# Side-chain choices in a minibinder against a TolB N-terminal domain-containing protein

The target was a TolB N-terminal domain-containing protein from the Bacteroidota/Chlorobiota group.

Target sequence: MKYRIWAIVIFYFFTQFAYSQIRVAVIPFQNIDGNMDLNIWSYTLQDTIAKALQEQDIEEKHFRIIPQDSIDLIVAESNLDPNNPQYASDMWETIKLLNAERIITGNFDTKANRILLNVYIYDIKTKLYDPVNCAKDIFKTQEKLLESIPFIVKKLLPALKK

Starting binder sequence: MDEERRERFERLFRRFRGRRARFFELLLYLFERAEREGEGSEAGETLRLFEEFAKEAFPEEYRAFAEILRER

Co-folded model of the target and the binder:
Amino acid sequence: MKYRIWAIVIFYFFTQFAYSQIRVAVIPFQNIDGNMDLNIWSYTLQDTIAKALQEQDIEEKHFRIIPQDSIDLIVAESNLDPNNPQYASDMWETIKLLNAERIITGNFDTKANRILLNVYIYDIKTKLYDPVNCAKDIFKTQEKLLESIPFIVKKLLPALKK
Amino acid sequence: MDEERRERFERLFRRFRGRRARFFELLLYLFERAEREGEGSEAGETLRLFEEFAKEAFPEEYRAFAEILRER
Repeated sequence: MKYRIWAIVIFYFFTQFAYSQIRVAVIPFQNIDGNMDLNIWSYTLQDTIAKALQEQDIEEKHFRIIPQDSIDLIVAESNLDPNNPQYASDMWETIKLLNAERIITGNFDTKANRILLNVYIYDIKTKLYDPVNCAKDIFKTQEKLLESIPFIVKKLLPALKK
Repeated sequence: MDEERRERFERLFRRFRGRRARFFELLLYLFERAEREGEGSEAGETLRLFEEFAKEAFPEEYRAFAEILRER
């Protein structure tokens, strides 16, 4: 009896260690500008950031990016719309279905014919973003926005290594 | 755009995987916006940028998309 209980506790403890890599979801970015011509950026930023992060840890030794097909399914089932003013709060209800520990997302607006982009990494349990490992106030023309991806990855990566 | 071309696009997009279908739906939206507003508009500038992106990122899907655009 006593040893069977210890075996269960030891097995449970080892399963916790087996999931040491950080599970990360990259969610569509919120378009707060209101210009529907820019909606394509919501998904382009999601895809390019996820790809660029995965390239930094191809063997998934430190973190694992949740497959985008899984995110697409949950986004569709929940009618999660990055153009909706309620997107930030709706996102938290939607992502409960993901097996993720960290959420990467952000928002963008336009100012003076440039995109103002903010990128955050959140802890799913606290819903707080990491104020050190974020990329705030990226201010670029559309043509140059993707040149910011290496900088974004550099800012986020320390939050994805324990 | 006429109804036949729109139906061809819809059939094409159903063949694409999830987020790629949405990307190309938004690219088509931009094309239609640029036709109304002009190539010098924000929609026109955005369209040109994402056509170049699609050629590099999704070359097979873009070729099929562009084929429908060019047909009369």

Every structure and effect described here was computed by a predictive model, and none was measured.

## The surface around target Ile40 and Tyr43

The first variant carried F50Y in binder helix 3, where Phe50 had rested against target Ile40, Trp41 and Thr44. Predicted binding was weaker, and Phe50 stayed. The variant could not be placed on the target with confidence, so its contacts were unknown. Tyrosine lengthens the ring by a hydroxyl group, and the site may have lacked room for it.

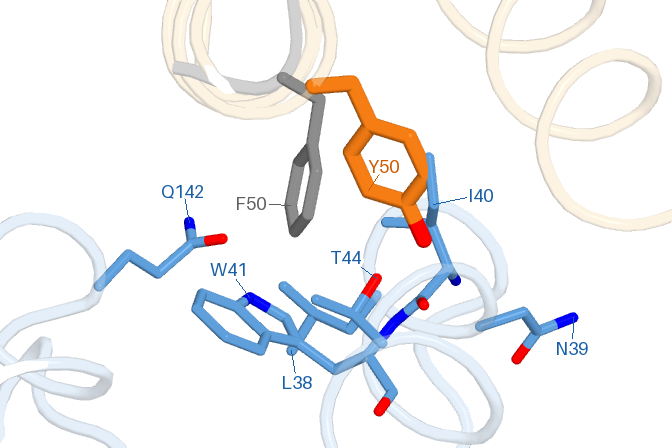
F50Y overlaid on the earlier pose, with the old side chain in gray, the new one in orange and target residues, including Ile40, Trp41 and Thr44, in blue. Here and below, any dashes link polar atoms that lie close in one sampled model; the text goes by what most predictions agree on, which may be fewer bonds.

In binder helix 2, R22F replaced an arginine that lay against target Tyr43 and hydrogen-bonded to it. The modelled interface deteriorated sharply, and the mutation was dropped. No reliable pose emerged. Phenylalanine can pack beside a tyrosine but has no polar tip, which suggested that hydrogen-bonding ability mattered here.

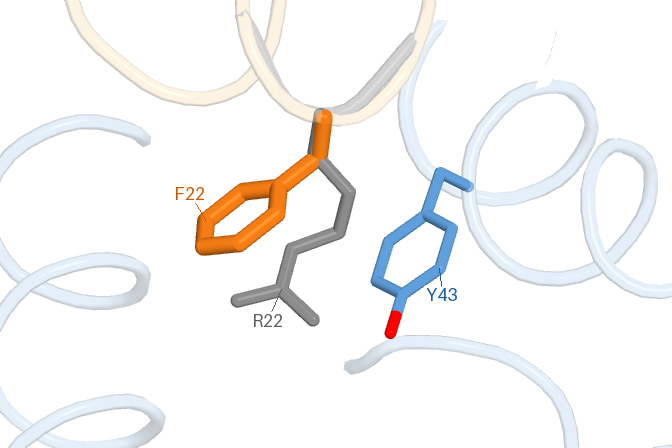
R22F overlaid on the earlier pose, beside target Tyr43.

One turn along the helix, L26R changed a leucine that touched target Asn39, Ile40 and Tyr43. This variant was expected to be a much weaker binder and was set aside. Its position on the target was uncertain, but a long, charged side chain was probably hard to accommodate so close to Ile40.

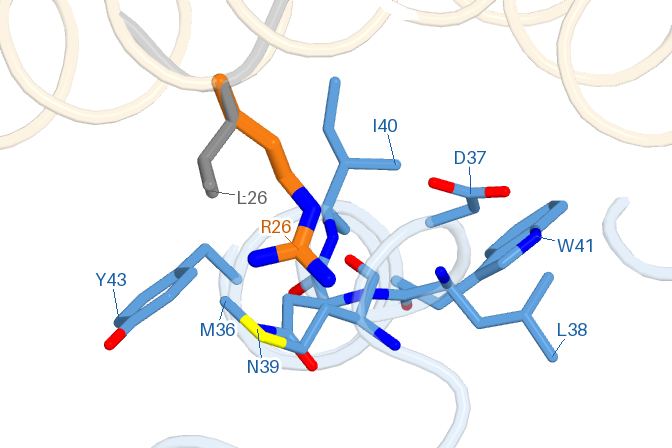
L26R overlaid on the earlier pose, near target Asn39, Ile40 and Tyr43.

L26N replaced the same leucine, again facing target Asn39, Ile40 and Tyr43. Predicted binding was much stronger, and this became the best design so far. Asn26 kept the contacts with Asn39 and Ile40 but no longer reached Tyr43, while binder Leu27 came to rest on Ile40. Binder Glu42 lost its hydrogen bond to target Asn35, and binder Leu49 lost contact with target Trp41. A compact amide may have suited this partly polar spot and let the helix settle around Ile40, although the contacts alone did not explain so large a gain.

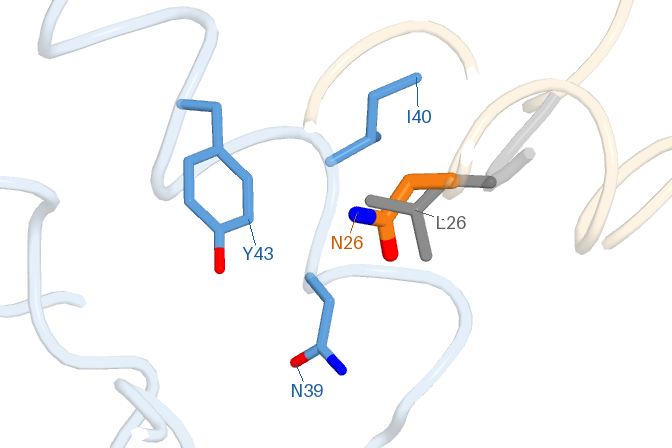
L26N with target Asn39, Ile40 and Tyr43.

## The edge at target Asp47, and binder helix 1

With Asn26 in place, F58Y altered a binder loop residue that only grazed target Asp47. The modelled interface improved, and Tyr58 was carried forward alongside Asn26. The tyrosine formed a hydrogen bond to Asp47. Its hydroxyl likely gave the carboxylate a partner that the bare ring could not supply.

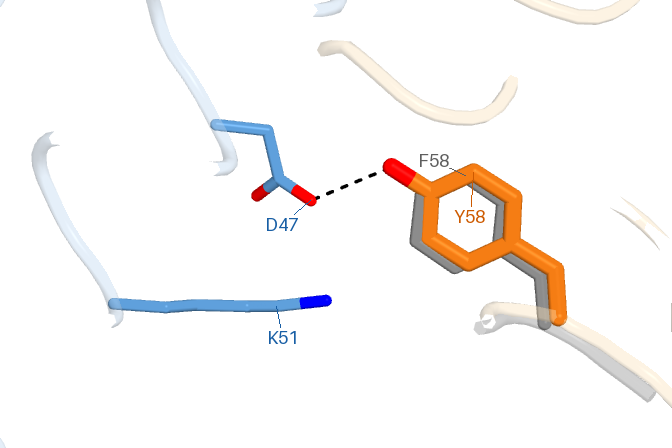
F58Y with target Asp47 and Lys51.

R11E reversed a charge in binder helix 1, where Arg11 had no lasting contact with the target. Predicted binding was essentially unchanged, and the mutation was not kept. Glu11 made no persistent contact either, so the position was probably too remote for its charge to matter.

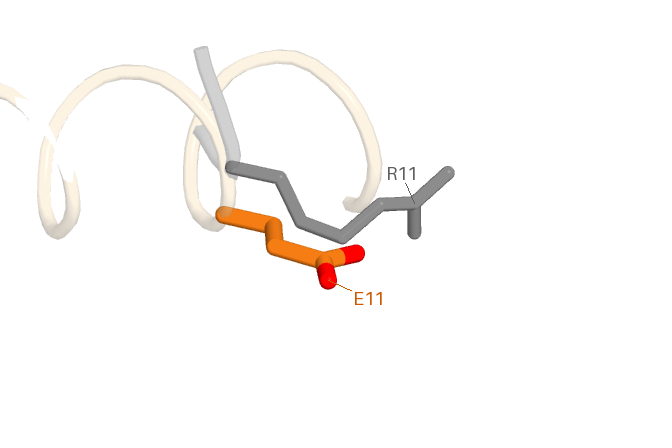
R11E, with no target residue near enough to be drawn.

## Beside target Gln142 and Lys51

In the best design so far, binder Leu49 on helix 3 lay against target Gln142 and Glu143, and L49N made it polar. The mutation was predicted to impair binding severely and was discarded. Asn49 only brushed those two residues. Glutamine and glutamate have nonpolar methylene groups behind their polar ends, and leucine probably covered these better than asparagine could.

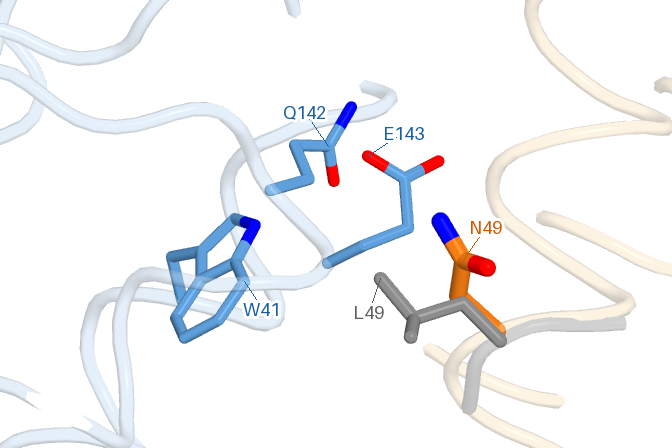
L49N with target Trp41, Gln142 and Glu143.

R20E reversed the charge of a binder helix 2 arginine that sat near target Lys51, another positive residue. Predicted binding was greatly reduced, so Arg20 remained. Glu20 found no stable partner, and the local contacts did not explain the loss. One possibility is that the acidic target surface around Asp69 and Asp72 favored a positive charge despite the nearby lysine.

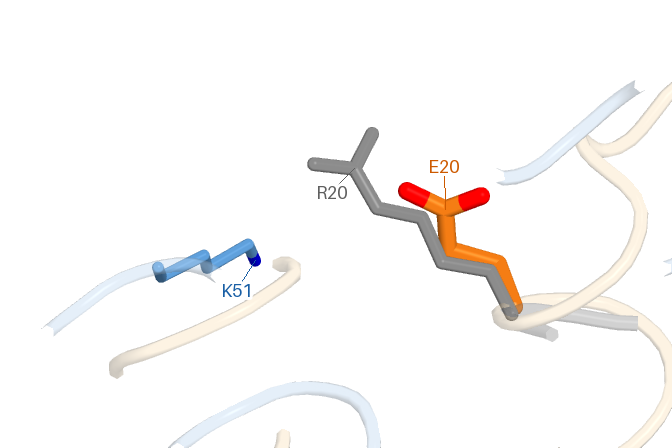
R20E with target Lys51.

## The patch around target Asp37

Y29N removed a ring in binder helix 2 that lay across target Met36 and Asp37. The variant was expected to be a weaker binder, and Tyr29 was retained. Asn29 had no consistent contact with the target, presumably because it was too short to span the gap.

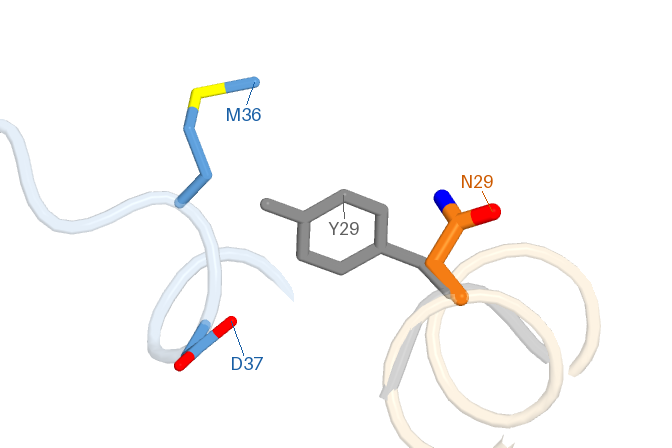
Y29N with target Met36 and Asp37.

On binder helix 3, T46Y replaced a threonine that hydrogen-bonded to target Gln142. The modelled interface deteriorated markedly, and Thr46 stayed. Tyr46 still bonded to Gln142 and also pressed against target Asp37, Leu38 and Gln142, so the contacts offered no clear explanation. The large ring may have kept the surrounding surfaces from fitting closely. Added contacts need not mean a better interface.

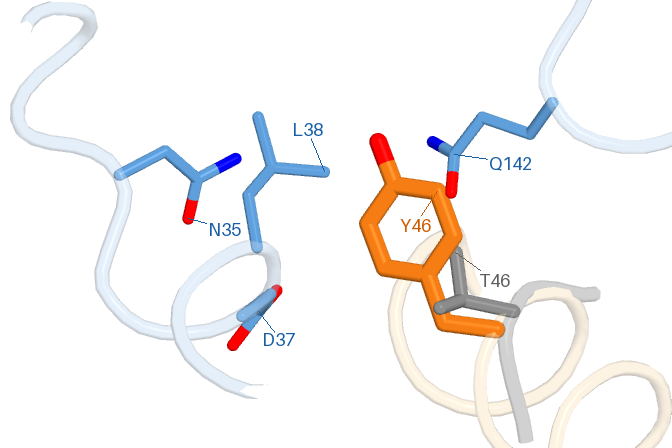
T46Y with target Asn35, Asp37, Leu38 and Gln142.

L30Q put an amide in binder helix 2, where Leu30 had been in contact with target Asp37 and Ile40. Predicted binding was far weaker, and the leucine was kept. Gln30 hydrogen-bonded to the Asp37 backbone but lost the leucine's packing. Binder Tyr29 and Arg33 gained contacts with Asp37, binder Thr46 lost its bond to target Gln142, and binder Leu49 traded target Glu143 for Trp41. The new interactions apparently could not make up for less nonpolar cover over Ile40.

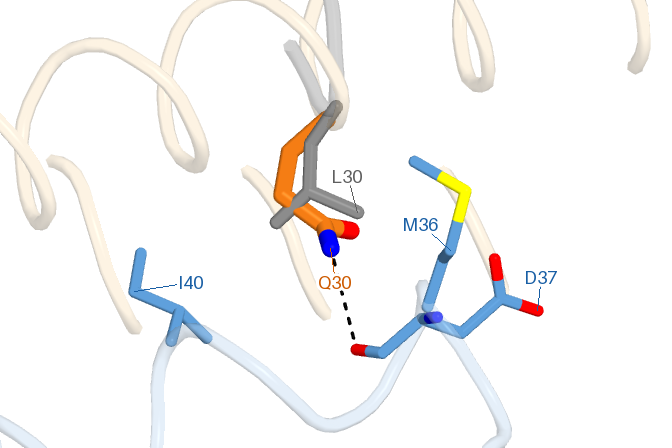
L30Q with target Met36, Asp37 and Ile40.

## Target Asp69, Asp72 and Tyr43

R17Q neutralized a binder loop arginine that had formed a salt bridge with target Asp69 at the start but only skimmed it in the best design so far. Predicted binding stayed about the same, and Arg17 was left in place. Gln17 made a similarly marginal contact, suggesting that this charge contributed little by then.

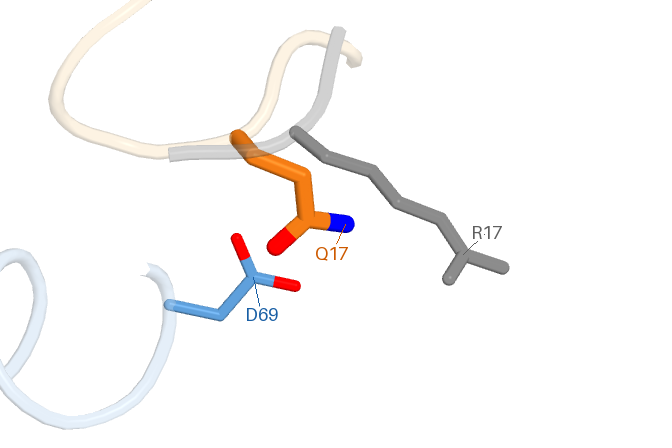
R17Q with target Asp69.

R22E returned to binder Arg22, which at this stage leaned on target Tyr43 without the earlier hydrogen bond. The mutation was predicted to impair binding greatly and was not adopted. Glu22 still touched Tyr43, but its negative charge lay close to target Asp72, making repulsion a likely cause.

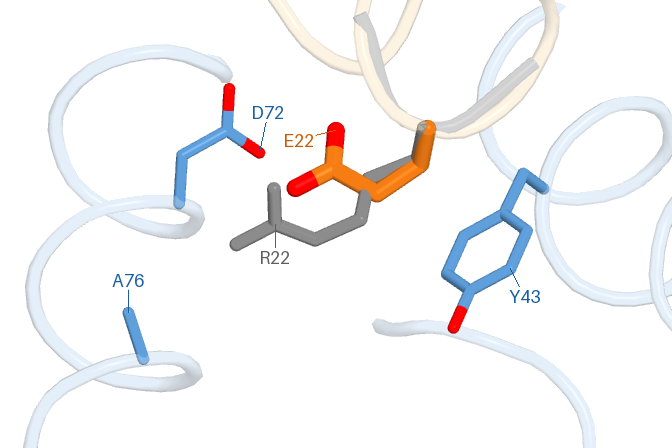
R22E with target Tyr43, Asp72 and Ala76.

R22Y placed a phenol ring at the same position, where the arginine met target Tyr43. The modelled interface was about as good as before, and Arg22 was retained. Tyr22 lay against target Tyr43, Asp72 and Val75, so a positive charge did not appear essential. Arginine and tyrosine side chains can both donate hydrogen bonds, unlike phenylalanine or charged glutamate, which could account for the pattern. Phenylalanine, however, had been tried before Asn26 and Tyr58 were present.

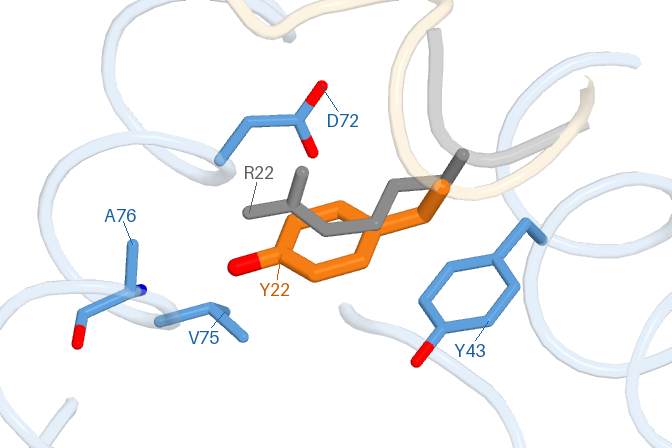
R22Y with target Tyr43, Asp72, Val75 and Ala76.

## The target helix from Asn39 to Thr44

N26R exchanged the binder asparagine that sat against target Asn39 and Ile40. Predicted binding was drastically reduced, and Asn26 stayed. As with L26R, no dependable pose was found. Of the three residues tried here, the smallest fared best and the largest worst, consistent with a tight site that tolerated polarity but not a long, charged side chain.

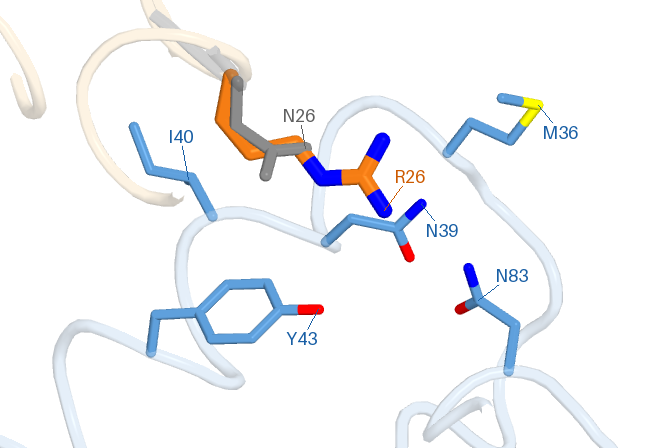
N26R overlaid on the earlier pose, near target Asn39, Ile40 and Tyr43.

F50N swapped the binder ring that contacted target Ile40, Trp41 and Thr44 for a small amide. Predicted binding was improved, and the mutation was kept. Asn50 still touched Ile40 and Trp41 and now hydrogen-bonded to Thr44. Farther away, binder Arg19 shifted its packing from target Asp47 to Ile71 and Asp72, gaining a salt bridge with Asp72. Binder Arg20 was no longer close to target Lys51, and binder Phe53 lost contact with target Leu146. Taken with F50Y, this suggested that a polar group suited the site when carried on a short side chain, perhaps also because the binder could settle differently.

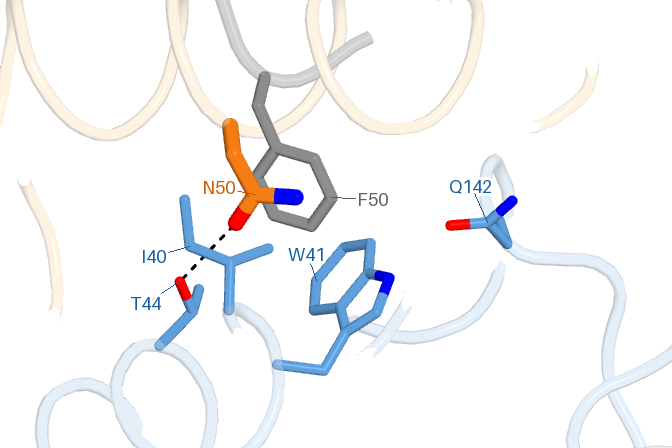
F50N with target Ile40, Trp41, Thr44 and Gln142.

## The interface as a whole

The best design overall combined L26N, F50N and F58Y, and was expected to be a much stronger binder than the starting design.

Final binder sequence: MDEERRERFERLFRRFRGRRARFFENLLYLFERAEREGEGSEAGETLRLNEEFAKEAYPEEYRAFAEILRER

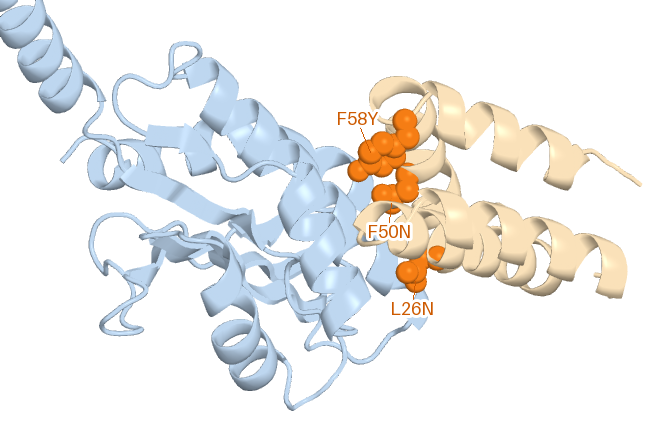
The final complex, with the target in pale blue, the binder in pale orange and the side chains from L26N, F50N and F58Y as orange spheres.

The predictions favored an interface in which binder helices 2 and 3 surrounded target Ile40. Compact asparagines suited binder positions 26 and 50, while Phe23, Leu27 and Leu30 supplied nonpolar cover, though only Leu30 of those three was varied. Toward the edges, the models preferred a ring at position 29, a small hydrogen-bonding threonine at 46, leucine at 49, and a tyrosine at 58 to reach target Asp47.

The acidic target surface appeared to favor positive partners. In the final model, binder Arg19 formed salt bridges with target Asp47 and Asp72, binder Arg20 with Asp69 and Asp72, and binder Arg33 with Asp37. Binder position 22 accepted arginine or tyrosine, and the mutations at 11 and 17 mattered little. The predictions argued against glutamate at 20 or 22, phenylalanine at 22, arginine at 26, tyrosine at 46 or 50, and amides in place of the packing residues at 29, 30 and 49.